Side-chain changes in a minibinder against a Succinimonas type III secretion chaperone

The target is a type III secretion system chaperone from Succinimonas, or possibly one domain of it, with the sequence: MLTLEKTNELLKAVGDQTLELDENNCCEIGLTDGDLIINVRFVPEDGRLLIAAVIGEIPDSSPMAALHLLGELMKANFMWDVTSGNTLSMADDTRIVLQSCYTDASEKPFSEFLLNYAESCEYLTAWYADLRNEVLQNFTEEEELNEDDVYVPDDDEEPEEYSLENAGADLKGQMLLA

The starting design is a 78-residue minibinder with the sequence: RNYKDAKFITAKDKNGRPVLLIYQGQEQVVYVDKESGRVKSAPASSLSPEQIEEIKKESVEVYLLKEDENGNPELKPL

Co-folded model of the target and the binder:
């Protein structure tokens, strides 16, 4: 289990001895040439570091775009390959967050862990920004073309084409190829 | 994206937040942009003296990121 003292030693070792936890057991670390802010929180009850950074936001302008983007984010988490062992999630609002955890059981030095985490954040931020733009463009165009089609949301809301059988087969194939 | 043998140092943005700088053996001009308040960098070898003067005019702080005599990264005011 990490202690507060050990955690501050880990943070100071990353750079030039300037990083340390604040009074709330938190530390914010910016990255150059971008808007990314890595949030570090020490959890004394568990002796672990929680790591989080916002990599994007779900749009509120199109429910269908939001649904599609959430689906893609869930697929990106599959087997942690695309996320390099980190986890994509949504905060209590619309913010998409890359989460990770560091403990004294971690096999990597903290500086290496943090570098790998930062690289994953940069990659996923760019990936999500491109995906978001494509999805918004497609669903905005689709919604404009179907403006005159008044939708009644009752019994027609459930997709008839989804099949657990097809989903299972696709999952197995993805796992074998991974 | 090859971070083998990378070294780290921190700078502060306009609001005092630490920003992680990654040094990989190439000197960088590091600056705090007045408009955005963000810490930015570019290879020193990629900048003409005129471009460096432009950066100085548009920045709160400007540094040269290089190695000291012991091979550790350091920031020197530029």
């Amino acid at each position: 289990m990490l202690t507060l003292e050990k955690t501050n030693e880990l943070l100071k070792a990353v750079g030039d001895q300037t990083l340390e936890l604040d009074e709330n057991n938190c530390c914010e670390i910016g990255l150059t040439d971008g808007d990314l802010i890595i949030n570090v929180r020490f959890v004394p009850e568990d002796g672990r570091l929680l790591i989080a950074a916002v990599i994007g936001e779900i749009p509120d302008s199109s429910p269908m775009a939001a649904l599609h983007l959430l689906g893609e984010l869930m697929k990106a988490n599959f087997m942690w390959d695309v996320t390099s062992g980190n986890t994509l999630s949504m905060a209590d609002d619309t913010r998409i967050v890359l989460q990770s955890c560091y403990t004294d059981a971690s096999e990597k030095p903290f500086s290496e862990f943090l570098l790998n985490y930062a690289e994953s954040c940069e990659y996923l931020t760019a990936w999500y920004a491109d995906l978001r733009n494509e999805v918004l463009q497609n669903f905005t165009e689709e919604e404009e073309l179907n403006e005159d089609d008044v939708y009644v949301p009752d019994d027609d809301e459930e997709p008839e084409e989804y099949s657990l059988e097809n989903a299972g087969a696709d999952l197995k194939g993805q796992m074998l190829l991974a | 994206r090859n971070y083998k043998d990378a070294k780290f140092i921190t700078a502060k943005d306009k609001n005092g937040r630490p920003v992680l700088l990654i040094y990989q053996g190439q000197e960088q001009v590091v600056y705090v942009d007045k408009e955005s308040g963000r810490v930015k960098s570019a290879p020193a070898s990629s900048l003409s003296p005129e471009q460096i003067e432009e950066i100085k005019k548009e920045s709160v702080e400007v540094y040269l990121l290089k190695e000291d005599e012991n091979g550790n990264p350091e920031l020197k005011p530029l």

The target site comprises a loop stretch from Val14 to Leu19, a strand from Glu28 to Leu31, a loop from Thr32 to Asp35, and strand residues Ile37 and Ile38. Helices contribute the surface from Ser111 to Glu122, along with Glu165 and Ala169. All structures and binding effects described here are computed, not measured. Each mutant is compared with the parent sequence, meaning the best design up to that point. The first parent is the starting design, which cannot be placed on the target with confidence.

Incorporating Phe8Leu is predicted to boost affinity greatly. The binder now adopts a defined pose, with Leu8, on its first strand, resting against target Val14, Ser111 and Leu115. A branched aliphatic side chain plausibly fits this largely nonpolar patch better than a rigid aromatic ring. This mutant becomes the parent sequence.

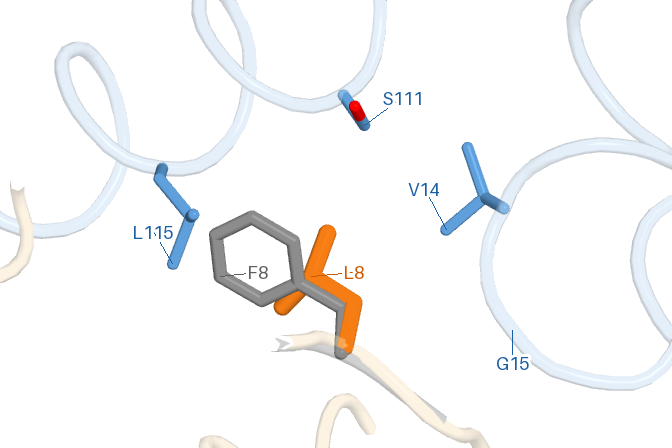
Phe8Leu near target Val14, Gly15, Ser111 and Leu115, with the old binder laid onto the new pose, the old side chain gray, the new one orange and target residues blue. In every panel, a dashed line is a polar contact in that particular model; the text goes by what most predictions agree on, which may be fewer bonds.

With Thr10Ala and Pro18Tyr together, predicted binding gets much worse. On the first strand, Ala10 still touches target Leu19 but lacks the hydroxyl of Thr10, which hydrogen bonds to target Asp16 and Thr18. On the second strand, Tyr18 keeps the backbone pairing with target Gly30 and adds contacts to target Thr18, Glu20 and Cys27. The lost hydrogen bonds may outweigh these additions, though neither change is tested alone.

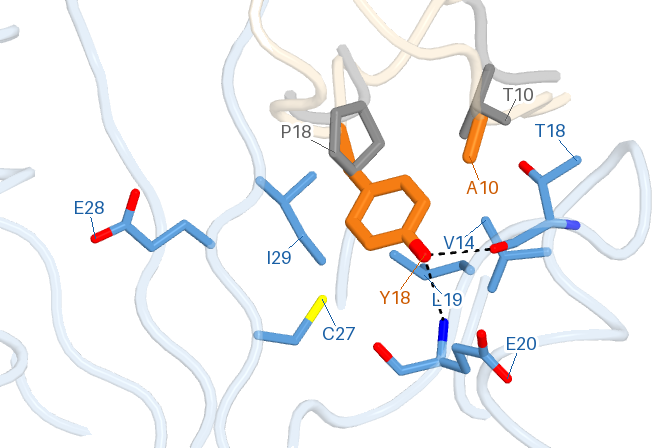
Thr10Ala and Pro18Tyr near target Thr18, Leu19, Glu20 and Cys27.

The binder with Arg17Ala is expected to bind far less avidly than the parent sequence. Arg17, on the second strand, lies against target Glu28 and Ile37 and forms a salt bridge with Glu28. Alanine makes no lasting contact, so the loss probably reflects both the missing charge and the missing reach.

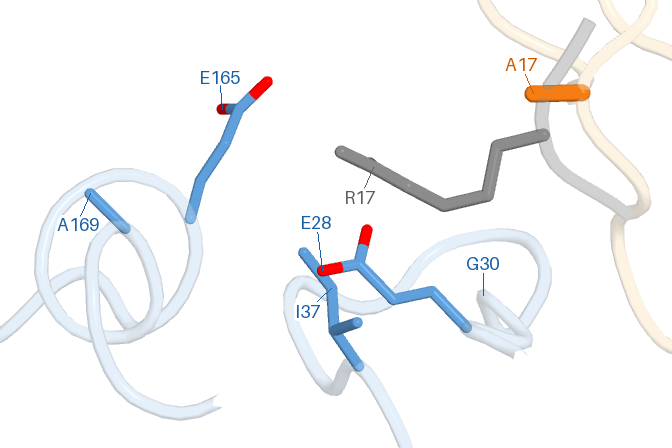
Arg17Ala near target Glu28, Ile37 and Glu165.

The computed effect of Leu21Ile with Arg38Lys is favorable. Ile21, on the second strand, touches target Thr32 as leucine does, and Lys38, on the fourth, retains the salt bridge to target Asp35. Binder Leu20 gains a backbone hydrogen bond with target Thr32, suggesting closer strand pairing, but the benefit cannot be assigned to either change. Both are carried forward.

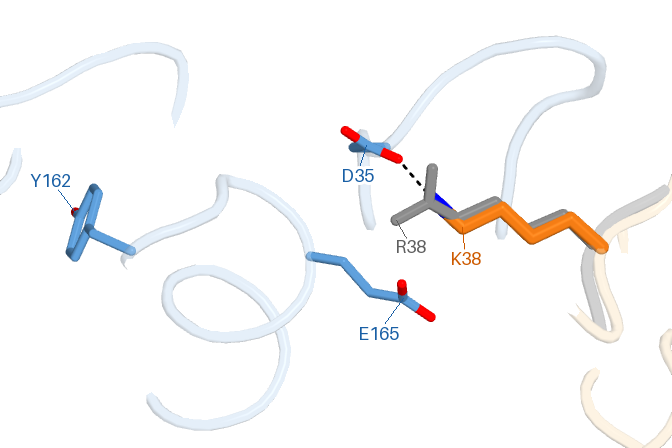
Arg38Lys near target Asp35, Tyr162 and Glu165.

The mutant carrying Leu8Glu and Val39Tyr is predicted to be a much worse binder, and it no longer settles into a reliable pose. In the parent sequence, Leu8 contacts target Val14, Ser111, Leu114 and Leu115, while Val39, on the fourth strand, touches target Thr32 and pairs with the Asp33 backbone. A carboxylate in the nonpolar patch is probably costly, and the bulk of tyrosine may also interfere.

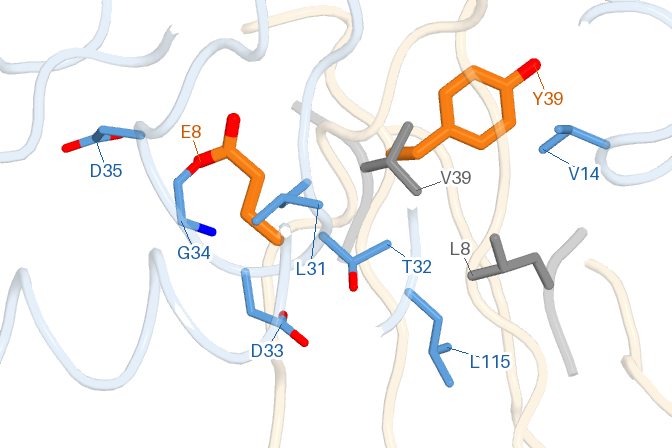
Leu8Glu and Val39Tyr, laid onto the earlier design's pose, near target Val14, Thr32, Asp33 and Leu115.

For Leu20Val, the predicted outcome is a loss of affinity. This second-strand residue still touches target Ile29 and Leu31 and pairs with Gly30, but it loses target Leu114 and the backbone bond to Thr32. Binder Ala6 and Leu8 also lose contacts with the target helix. The shorter side chain seems to fill the space between strand and helix less well.

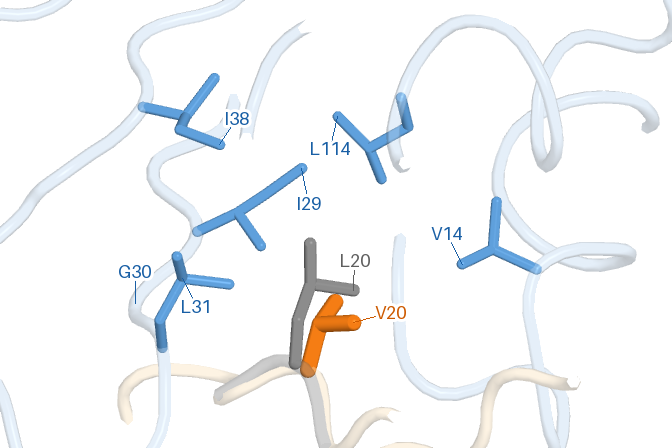
Leu20Val near target Ile29, Gly30, Leu31 and Leu114.

Incorporating Arg1Lys and Leu8Lys is predicted to reduce affinity sharply. The N-terminal residue only grazes the target's glutamates in either form. Lys8 keeps just target Leu115 from the patch that leucine covers, and binder Tyr3, Ala6 and Leu20 lose helix contacts too. A charge at position 8 is the likelier cause, although it is not isolated.

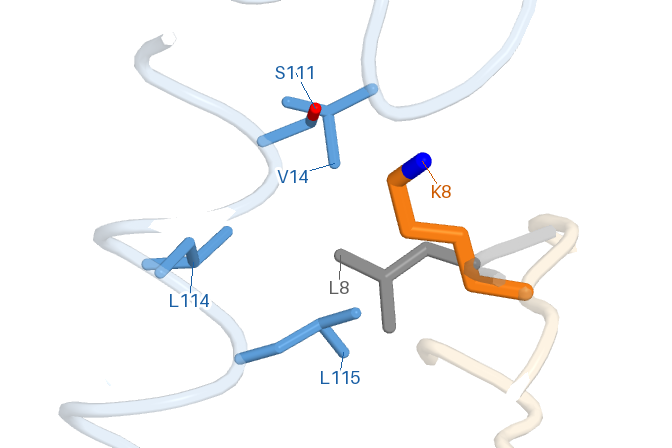
Leu8Lys near target Val14, Ser111, Leu114 and Leu115.

When Thr10Met is combined with Ile21Met, modelled binding gets much worse. Met10 lies against target Val14, Gly15, Asp16 and Ile29 but gives up the threonine's hydrogen bonds to Asp16 and Thr18. Met21 touches target Thr32 as before, and binder Lys12 gains a hydrogen bond to target Thr18. As in the mutant containing Thr10Ala, loss of the hydroxyl is a plausible but unproven cause.

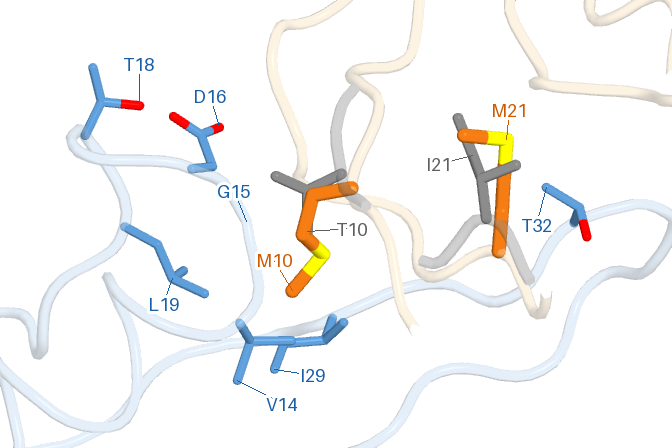
Thr10Met and Ile21Met near target Val14, Asp16, Thr18, Ile29 and Thr32.

The binder with Ser41Gln is expected to bind far more avidly than the parent sequence. On the fourth strand, Ser41 hydrogen bonds to target Asp33 through both side chain and backbone. Gln41 keeps the backbone bond, while its longer, neutral side chain lies against target Thr32 and hydrogen bonds to it. Binder Val39 also gains a backbone hydrogen bond to that threonine. A firmer hold on this loop apparently outweighs the loss of Leu8 and Leu20 contacts with target Leu114, and of the Leu20 contact with target Leu31. This mutant becomes the parent sequence.

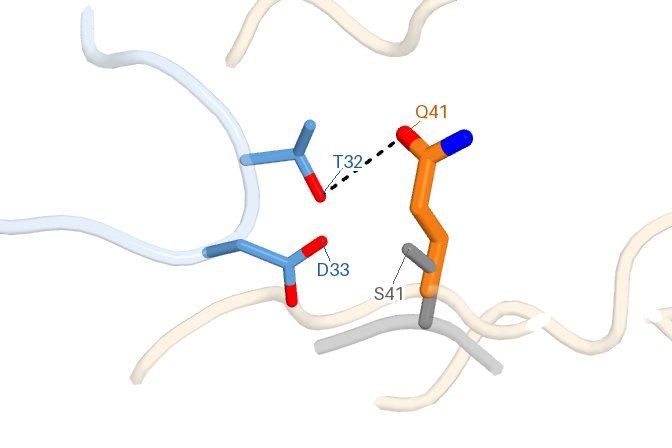
Ser41Gln near target Thr32 and Asp33.

The computed effect of Leu8Ile on binding is about neutral. Ile8 retains target Ser111 and Leu115 but not Val14, and nearby contacts with the target loop rearrange. The patch appears to accept either branched isomer, and the parent sequence keeps leucine.

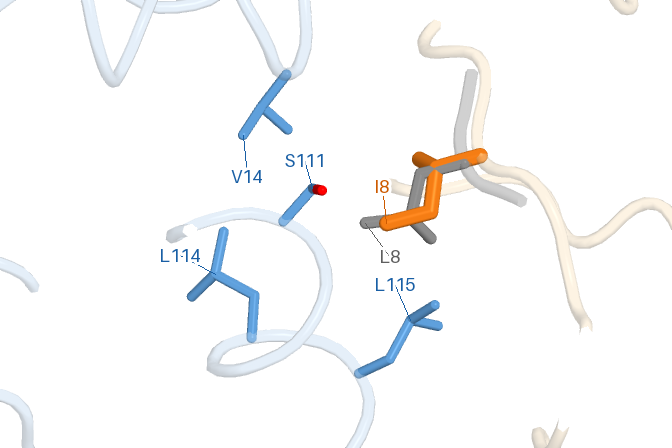
Leu8Ile near target Val14, Ser111, Leu114 and Leu115.

The mutant carrying Arg17Phe and Leu20Val is predicted to be a much worse binder. Phe17 spreads over target Glu28, Ile29, Gly30 and Ile37 but cannot form the salt bridges that arginine now makes with target Glu28 and Glu165. Val20 retains its backbone pairing and touches target Ile29 and Leu31. Since Leu20Val alone is unfavorable in an earlier parent, both changes may contribute.

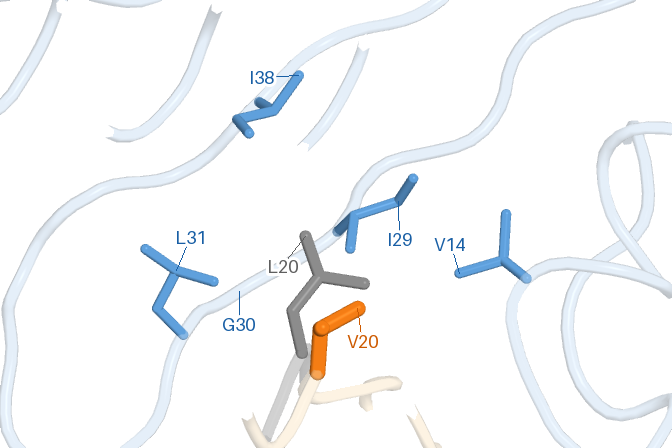
Leu20Val near target Ile29, Gly30, Leu31 and Ile38.

For Pro18Ser, the predicted outcome is a loss of affinity. Ser18 keeps the backbone pairing with target Gly30 and trades proline's contact with target Leu19 for a hydrogen bond to target Thr18. The ring's nonpolar contact, or its restraint of the backbone, may be worth more than the new polar interaction.

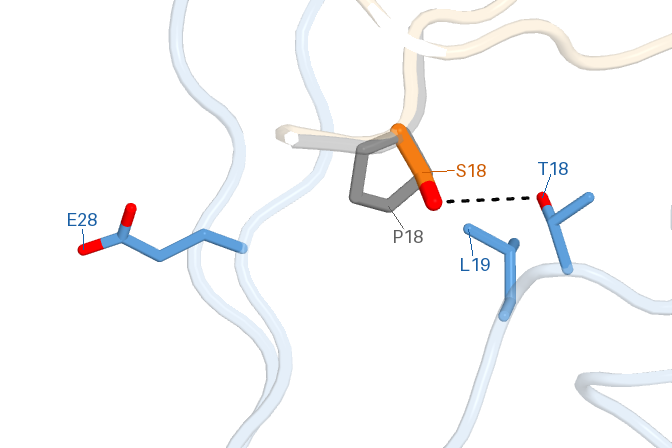
Pro18Ser near target Thr18, Leu19 and Glu28.

Incorporating Tyr3Phe is predicted to leave affinity about the same. In the N-terminal loop, Tyr3 lies across target Leu115, Ala118, Glu119 and Glu122 and hydrogen bonds to Glu122. Phe3 loses Glu122 but keeps the rest, adding target Leu31 and a backbone hydrogen bond to Glu119. The hydroxyl therefore seems dispensable. The parent sequence is retained.

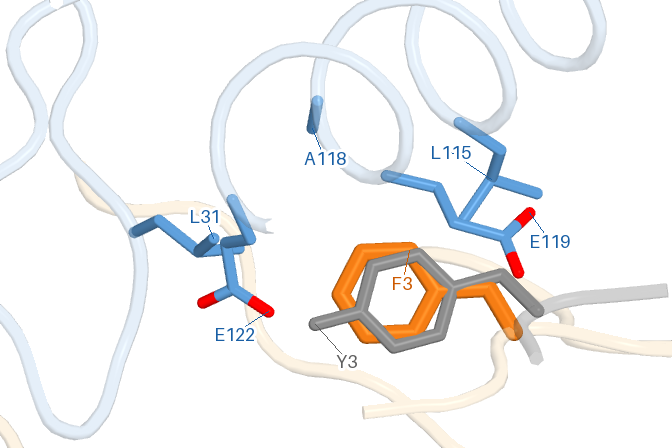
Tyr3Phe near target Leu31, Leu115, Ala118, Glu119 and Glu122.

With Gln41Arg, modelled binding gets much worse. Arg41 forms a salt bridge with target Asp33 but gives up glutamine's contacts with Thr32 and its backbone bond to Asp33. Binder Tyr3 also loses much of its hold on the target helix. An exposed ion pair appears to be a poor substitute for a close fit to this loop.

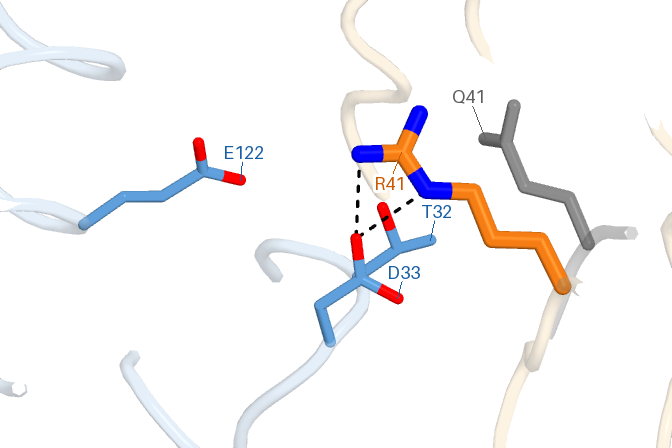
Gln41Arg near target Thr32, Asp33 and Glu122.

The binder with Val19Ala is expected to bind far less avidly than the parent sequence. Val19, on the second strand, covers target Gly30, Leu31 and Thr32, whereas alanine reaches only Gly30. Binder Leu8 and Leu20 gain contacts, but Val39 and Gln41 each loosen their hold on target Thr32. Valine probably matters both as a packing surface and as a good strand former.

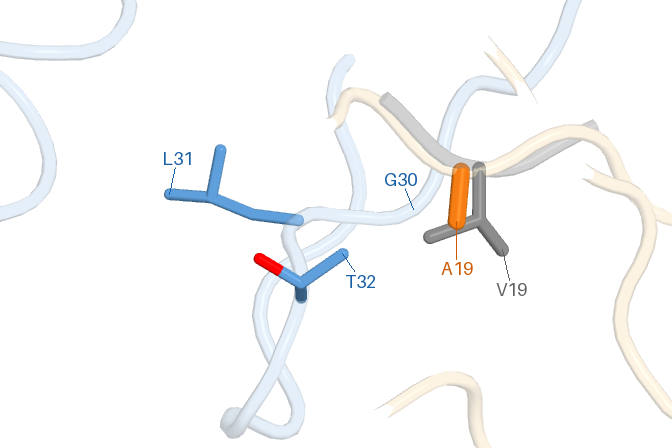
Val19Ala near target Gly30, Leu31 and Thr32.

The computed effect of Tyr3Trp with Lys38Leu is about neutral. Trp3 covers the same helix residues as tyrosine and adds target Leu31, without the hydrogen bond to Glu122. Leu38 loses the salt bridge and only brushes target Gly34 and Asp35. Both changes may be tolerated, or their effects may cancel. Neither is carried forward.

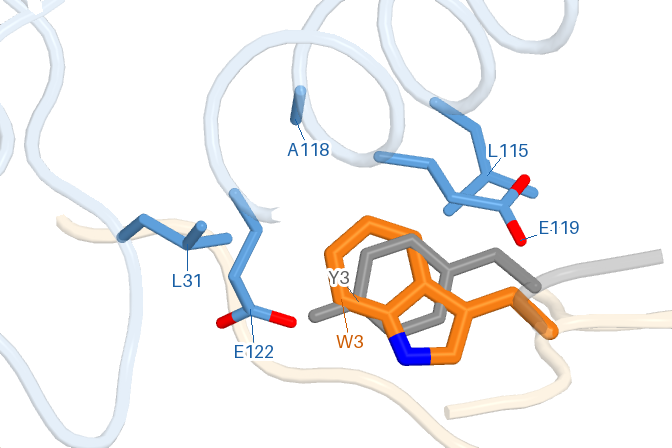
Tyr3Trp near target Leu31, Leu115, Ala118, Glu119 and Glu122.

The mutant carrying Val39Ala is predicted to be a worse binder. Ala39 keeps the backbone pairing with target Asp33 but loses the backbone hydrogen bond to Thr32. That bond also disappears in neutral mutants, so the contacts do not fully explain the result. Valine may hold the fourth strand in shape better than alanine.

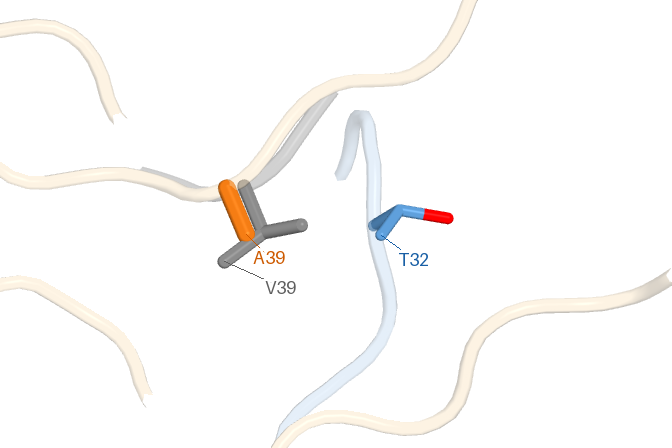
Val39Ala near target Thr32.

For Leu20Ala, the predicted outcome is a large loss of affinity. Ala20 preserves the backbone bonds to target Gly30 and Thr32 but no longer touches Ile29. Together with the milder loss for valine, this suggests that the strand pairing needs support from a sizeable nonpolar side chain.

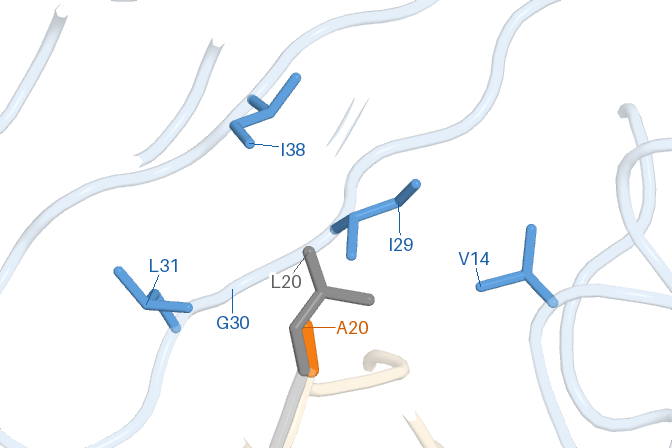
Leu20Ala near target Val14, Ile29, Gly30, Leu31 and Ile38.

The best design overall is the Ser41Gln mutant, which also carries Phe8Leu, Leu21Ile and Arg38Lys. Its modelled interface is confident, and it is predicted to bind far better than the starting design. Its sequence is: RNYKDAKLITAKDKNGRPVLIIYQGQEQVVYVDKESGKVKQAPASSLSPEQIEEIKKESVEVYLLKEDENGNPELKPL

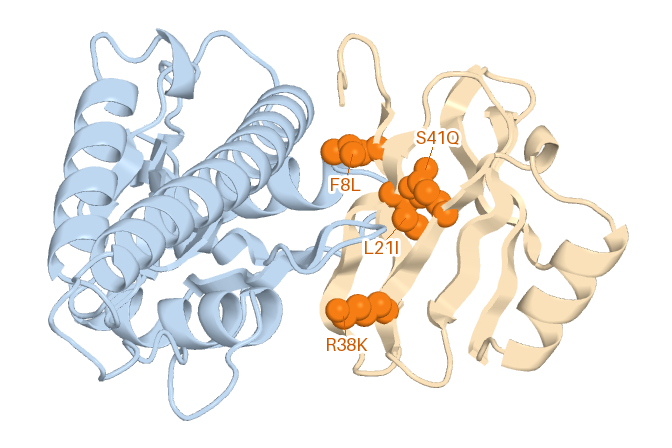
The final complex, with the target pale blue, the binder pale orange and the side chains that differ from the start as orange spheres.

The predictions favor a binder whose second strand pairs with target Gly30 and Thr32, supported by Pro18, Val19 and Leu20. They favor leucine or isoleucine at binder position 8 against target Ser111 and Leu115, and arginine at position 17 against target Glu28 and Glu165. At the target's Thr32 and Asp33, they favor valine at binder position 39 and the neutral amide of glutamine at position 41. Threonine at position 10 appears to suit target Asp16 and Thr18, although that evidence comes only from paired changes. Position 3 accepts different aromatic rings against the target helix, and the need for a positive charge at position 38 is unresolved.

The predictions disfavor phenylalanine and probably either charge at position 8, loss of the arginine at 17, serine at 18, smaller side chains at 19, 20 and 39, and arginine at 41. Although the site is rich in acidic residues, a new salt bridge or hydrogen bond is not expected to help where it displaces close packing.